Nanobody substitutions against a Desulfovibrio phage tail assembly chaperone-like domain-containing protein

Target sequence: MAARASRLRAARDALLAATDKFMLADYPISSAELVEVKSYRQMLRDLPAQEGAPFDGGGDDTPWPAIPQL

Starting nanobody, numbered sequentially along the chain: QVQLQESGGGLVQAGGSLRLSCAASGRILSYAALGWFRQAPGKEREFVAAINLIGGSIKYVDSVKGRFTISRDNSKNTVYLEMNSLKPEDTAVYYCGARRTPGRRLLEVDSYDYWGQGTQVTVSS

Here is the predicted structure of the unmutated complex.
């Protein structure tokens, strides 16, 4: 059943949305910082396809990537 | 690196109110959750309140429910703790801690990656 999978995707999408601003062409972010943000976003996108998904549906047992220190 | 700065502490009479602030350094989202803890002399740091970025879930220790309110201002990268109906037993150094990952183990001091220097709250009778 997809309830946990749906919660995982919703939680992941919220984190992607919080970082969307850094993808704007005129956002004041360095090239090195942008690489870190892109890597973080890719790990988020890959999370639902990772072995063991949907884990606990976005809780503590979900292997969340760490938010970049910028 | 993330640096946290608490402010807003002070001396207040019982029944009074204070608002604590925790400002995170940096110009980008730098934490996934923030928790307030407090430490009275001779005691261990104990959980007070926390907020998660995902869904905005909020937790409080039972002794402060109804009196304290945690909130965030995303535009200022700041989390607040509004403390009302203060009691002498609320006297402590208040620390904010931050986590880089979301989760539900917000009560656990060891789950926090960064800490501020603390701000003193003293409630006199």
């Amino acid at each position: 059943m997809a309830a946990r999978a749906s919660r995982l995707r919703a939680a992941r999408d919220a984190l992607l949305a919080a970082t969307d601003k850094f993808m704007l062409a005129d956002y004041p972010i360095s090239s090195a910082e942008l690489v870190e943000v892109k890597s973080y976003r890719q790990m988020l996108r890959d999370l639902p396809a990772q072995e063991g998904a949907p884990f606990d549906g976005g809780g503590d047992d979900t292997p969340w990537p760490a938010i970049p220190q910028l | 690196q993330v640096q946290l700065q608490e402010s807003g502490g002070g001396l207040v009479q019982a029944g009074g109110s204070l608002r604590l602030s925790c400002a995170a350094s940096g110009r980008i989202l730098s934490y996934a959750a923030l928790g307030w803890f407090r430490q009275a002399p001779g005691k261990e740091r104990e959980f007070v309140a926390a907020i998660n970025l995902i869904g905005g879930s909020i937790k409080y220790v039972d002794s402060v429910k109804g009196r304290f309110t945690i909130s965030r201002d995303n535009s200022k990268n700041t989390v607040y703790l509004e403390m009302n109906s203060l009691k002498p037993e609320d006297t402590a150094v208040y620390y904010c801690g931050a986590r880089r990952t979301p989760g539900r183990r917000l009560l656990e001091v060891d789950s926090y990656d960064y800490w501020g220097q603390g701000t003193q709250v003293t409630v006199s009778s």

Every structure here, and every gain or loss in binding, is estimated by computation rather than measured.

1. Problem: The starting nanobody is the first template, the design against which a mutant is compared. Its CDR1 Arg27 forms a salt bridge with target Glu33 and hydrogen-bonds to the Pro28 backbone, while CDR2 Ile54 rests on target Ala11, Leu15 and Trp64. What does R27N/I54Y do? Solution: The pair is computed to be unfavorable, and no reliable binding geometry emerges. Asparagine cannot form the salt bridge and tyrosine may crowd the hydrophobic patch, but their effects cannot be separated.

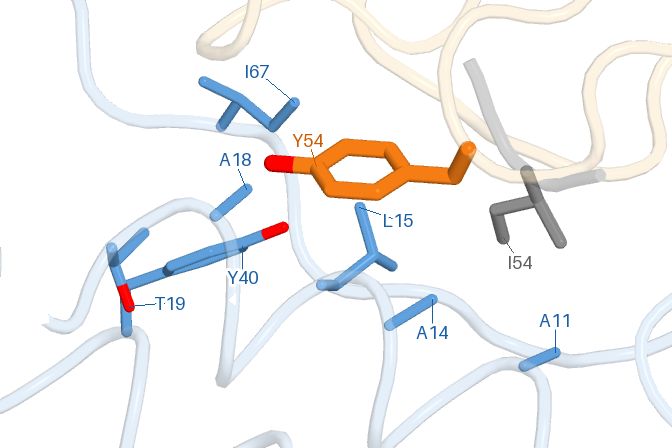
I54Y overlaid on the template's pose near target Ala11, Leu15 and Ile67, with the old side chain gray, the new one orange and target residues blue. In every panel, a dashed line is a polar contact in that particular model; the text follows the consensus of the predictions, so the two can differ.

2. Problem: In CDR3, Arg99 grazes target Asp60, while Arg104 pairs with target Asp56 and hydrogen-bonds to Asp60 through its backbone. How does R99L/R104H fare? Solution: It is predicted to be deleterious, leaving the nanobody's placement uncertain. Removing positive charge beside an acidic target loop is a plausible cause.

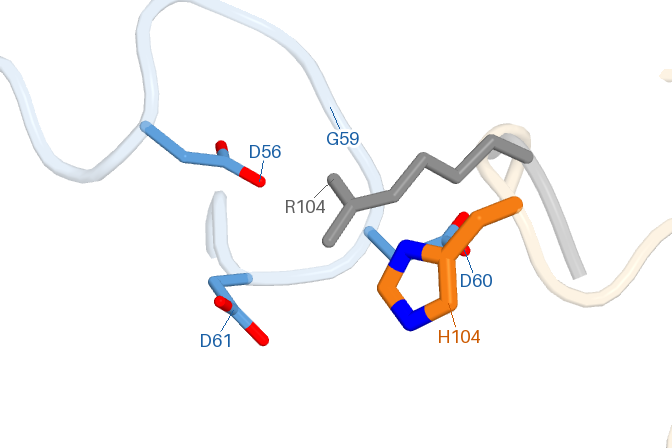
R104H overlaid on the template's pose near target Asp56, Asp60 and Asp61.

3. Problem: CDR1 Ser30 and Tyr31 only brush target Ile67, and CDR3 Pro102 lies against target Trp64. What follows from S30G/Y31H/P102A? Solution: The modelled interaction gets stronger, and this mutant becomes the template. The new residues make only faint contact, and binder Arg27 loses its bond to target Pro28, but binder Leu29 now reaches target Phe22, Pro68 and Leu70. Glycine's backbone freedom may help CDR1 settle, although any of the substitutions could contribute.

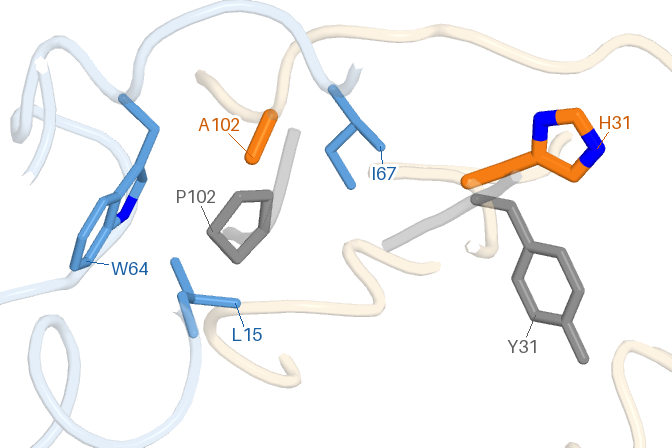
P102A and Y31H with target Leu15, Trp64 and Ile67.

4. Problem: Binder Ile54 now sits on target Leu15 and Trp64. Does its isomer serve as well in I54L? Solution: The substitution is expected to reduce affinity, and the complex cannot be modelled with confidence. Leucine is similarly hydrophobic but branches farther from the backbone, so shape may matter in this template.

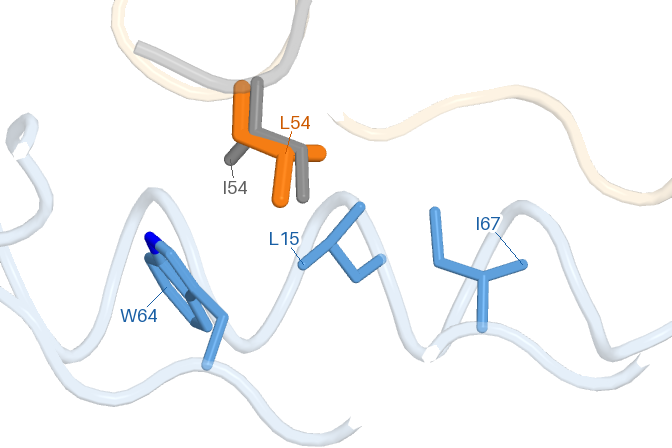
I54L with target Leu15, Trp64 and Ile67.

5. Problem: Binder Gly30 and His31 lightly touch target Ile67, and Ile54 retains its Leu15 and Trp64 contacts. What happens when their original residues return at 30 and 31, together with leucine at 54, in G30S/H31Y/I54L? Solution: The modelled interaction gets weaker, with no dependable pose. I54L alone is already unfavorable here, so this says little about the reversions.

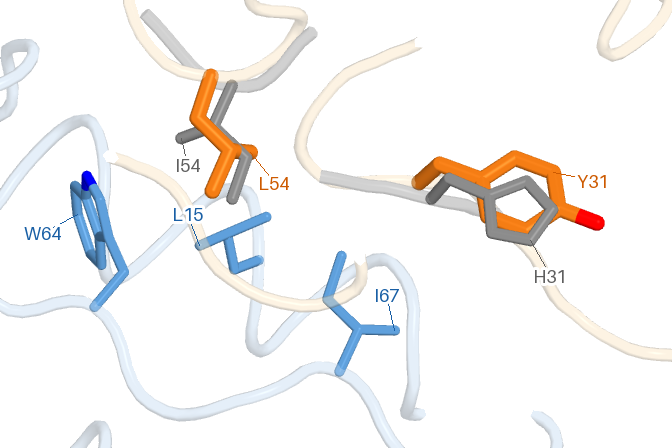
I54L and H31Y with target Leu15, Trp64 and Ile67.

6. Problem: CDR2 Ser57 hydrogen-bonds to target Asp60, which CDR3 Gly103 just skims. What is the effect of S57N/G103A? Solution: This mutant is predicted to be strongly deleterious, and its docking is unresolved. The longer asparagine may misplace the hydrogen bond, or alanine may restrict a turn that relies on glycine.

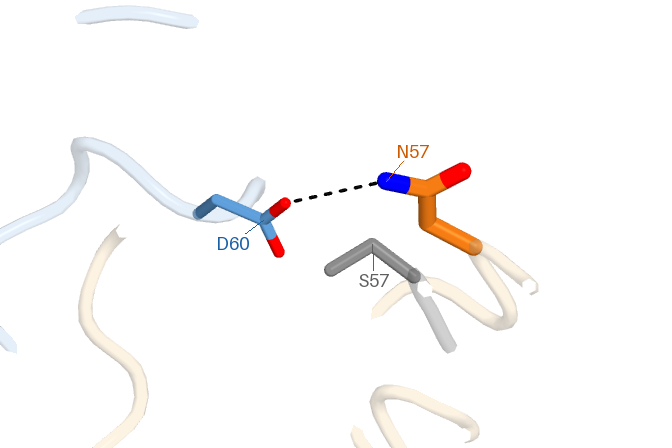
S57N with target Asp60.

7. Problem: Binder Arg27 now leans on target Leu70, Leu29 nestles among target Thr19, Phe22, Ile67, Pro68 and Leu70, and Ile54 covers Leu15 and Trp64. How do aromatic rings perform in R27W/L29W/I54Y? Solution: They are computed to be unfavorable together, and no convincing complex forms. The pocket around Leu29 may be too tight for tryptophan, though the other rings could also interfere.

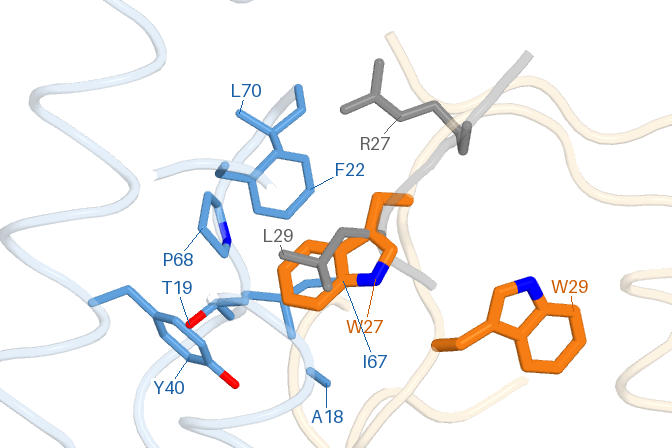
R27W and L29W with target Ala18, Thr19, Phe22, Tyr40, Ile67, Pro68 and Leu70.

8. Problem: Binder Gly30 is at the edge of target Ile67, while Arg104 lies along target Asp60 and forms a salt bridge with Asp61. What does G30D/R104L bring? Solution: It is expected to reduce affinity sharply, and the binding mode is uncertain. Leucine cannot pair with Asp61, and aspartate removes glycine's flexibility while adding negative charge. Either could account for the loss.

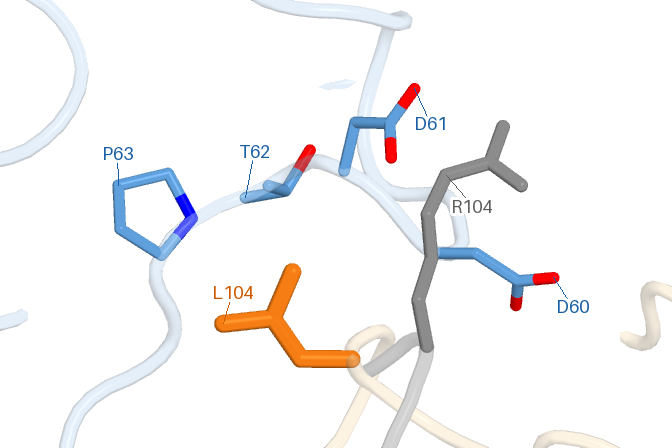
R104L with target Asp60, Asp61, Thr62 and Pro63.

9. Problem: Binder Arg27 rests against target Leu70. What comes of R27M alone? Solution: The substitution is predicted to be beneficial and joins the template. Met27 lies against target Ile67 and Gln69, and binder Leu29 regains contact with target Ala18. A flexible, uncharged chain probably suits this largely nonpolar stretch better than arginine does.

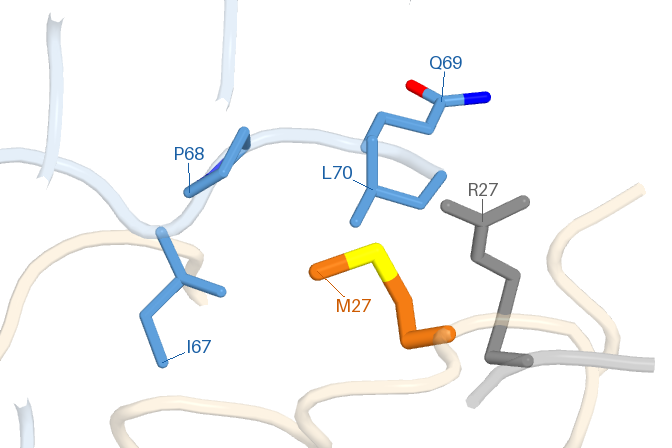
R27M with target Ile67, Pro68, Gln69 and Leu70.

10. Problem: Binder Ile54 still contacts target Leu15 and Trp64. How does I54F compare? Solution: The modelled interaction gets much weaker, and no pose is well supported. Phenylalanine might seem a natural partner for tryptophan, but its rigid ring probably fits poorly, consistent with both Tyr54 mutants.

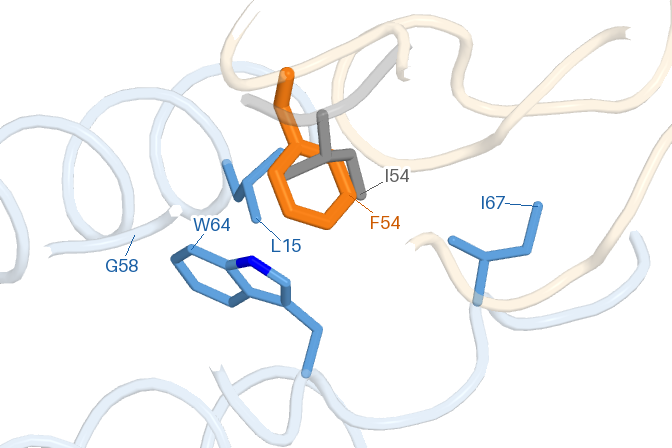
I54F with target Leu15, Gly58, Trp64 and Ile67.

11. Problem: CDR1 Ile28 touches target Phe22 and Leu70, while CDR3 Tyr114 both lies against and hydrogen-bonds to target Gln69. What is the result of I28A/Y114F? Solution: The pair is expected to enhance affinity and is carried forward. Ala28 keeps only the Phe22 contact, and Phe114 stays against Gln69 without the hydrogen bond. The isoleucine's bulk and the hydroxyl appear dispensable, but the contacts do not explain the gain.

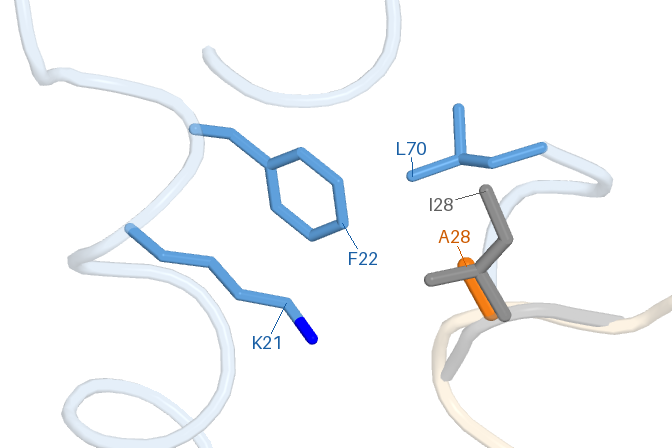
I28A with target Lys21, Phe22 and Leu70.

12. Problem: Binder Met27 contacts target Ile67 and Gln69, and Gly30 grazes Ile67. What if both revert in M27R/G30S? Solution: The change is computed to be highly unfavorable. Arg27 recovers its bonds to target Glu33 and the Pro28 backbone, Ser30 still grazes Ile67, and binder Leu29 loses target Ala18. The restored polar bonds apparently cannot make up for poorer CDR1 packing.

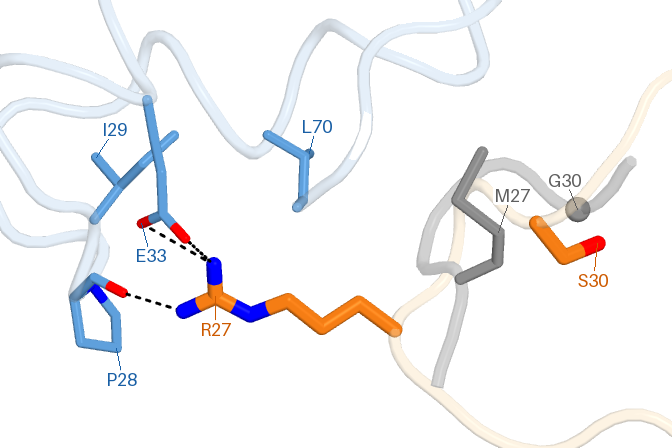
M27R/G30S, with the template overlaid on the mutant's pose, near target Pro28, Ile29, Glu33 and Leu70.

13. Problem: Binder Leu29 is surrounded by target Ala18, Thr19, Phe22, Tyr40, Ile67, Pro68 and Leu70. CDR3 Arg100 touches target Ala66 and hydrogen-bonds to the Ile67 backbone, and Gly103 skims target Asp60. How does L29I/R100S/G103E fare? Solution: It is predicted to be severely deleterious, with no trustworthy placement. Isoleucine may fit the pocket badly, serine lacks arginine's reach, and glutamate may repel Asp60; their shares are unknown.

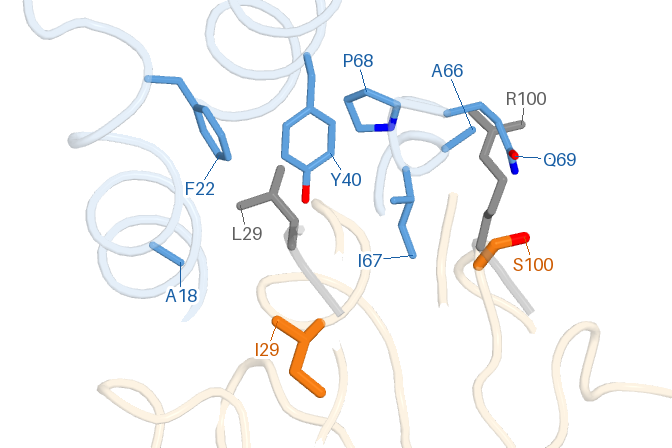
L29I and R100S with target Ala18, Phe22, Tyr40, Ala66, Ile67, Pro68 and Gln69.

14. Problem: Binder Gly30 makes only marginal contact with target Ile67. What does G30S do by itself? Solution: A large drop in affinity is predicted. Ser30 touches Ile67 just as lightly, but binder Met27 loses target Ile67 and Gln69. Glycine probably permits a loop shape that positions its neighbors, which fits the results of every mutant replacing it.

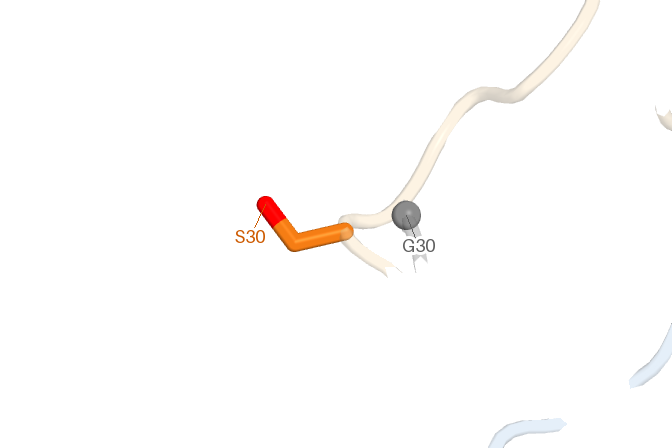
Close-up of G30S, with no target residue near enough to be drawn.

15. Problem: Binder Phe114 lies against target Gln69. What follows from F114M? Solution: The modelled interaction gets weaker. Met114 finds no lasting target contact, and binder Met27 loses target Ile67. A flat ring probably supports this edge of the interface better than a flexible chain.

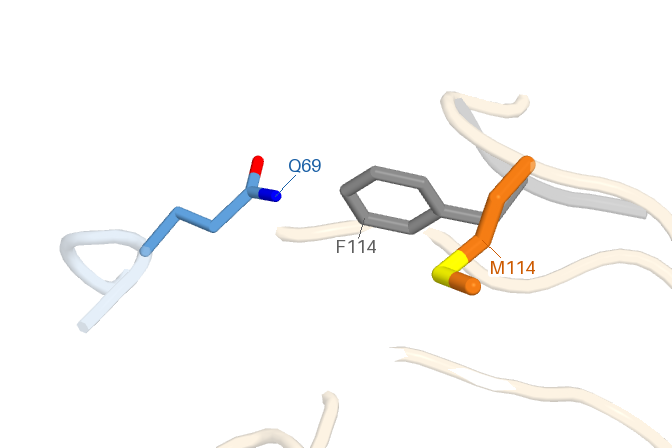
F114M with target Gln69.

16. Problem: CDR1 Leu34 has no persistent target contact, and Ile54 sits on target Leu15 and Trp64. What is the effect of L34M/I54L? Solution: The pair is computed to be favorable and becomes the template. Met34 also stays off the target, Leu54 keeps only Trp64, and binder Lys59 loses its salt bridge to target Asp60, so the contacts do not explain the gain. Since I54L is unfavorable in an earlier template, its effect may depend on Met34 or the intervening substitutions.

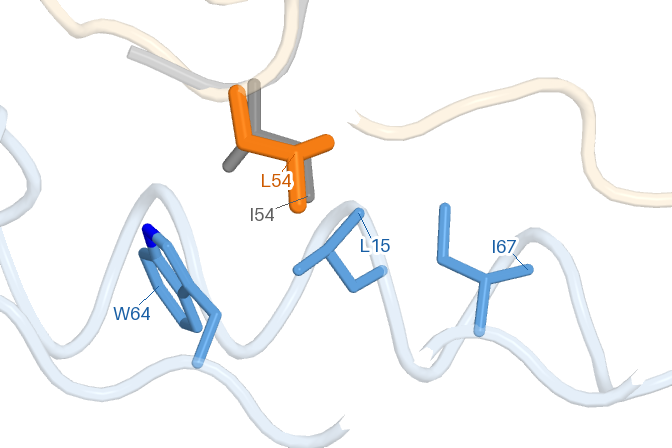
I54L with target Leu15, Trp64 and Ile67.

This last template is the best overall. It carries R27M/I28A/S30G/Y31H/L34M/I54L/P102A/Y114F, has a confidently modelled interface, and is predicted to bind far better than the starting nanobody.

Final sequence: QVQLQESGGGLVQAGGSLRLSCAASGMALGHAAMGWFRQAPGKEREFVAAINLLGGSIKYVDSVKGRFTISRDNSKNTVYLEMNSLKPEDTAVYYCGARRTAGRRLLEVDSYDFWGQGTQVTVSS

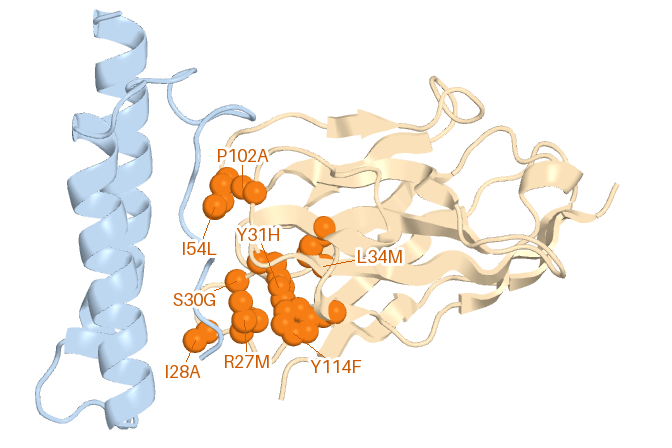
The final complex, with the target pale blue, the nanobody pale orange and side chains that differ from the start as orange spheres.

What does this target want from a binder? The predictions favor hydrophobic packing centered on binder Leu29, between the target's helical Ala18, Thr19 and Phe22 and its loop residues Ile67, Pro68 and Leu70. They favor flexible, uncharged Met27 against target Ile67 and Gln69, glycine at 30, and an aromatic ring at 114 against Gln69, with room for just alanine at 28. Position 54 suits an aliphatic residue on target Trp64, with leucine or isoleucine preferred according to context.

Polar contacts complete the modelled interface: binder Asn52 and Ser57 hydrogen-bond to target Asp60, while Arg100 bonds to the target's Ile67 backbone and, with Thr101, covers Ala66. The predictions argue against serine at 30, methionine at 114 and aromatic rings at 54. More tentatively, because these changes occur only in combinations, they discourage replacing Leu29, Ser57, Arg100 or Gly103, or removing the positive charge at 104 near the target's acidic loop.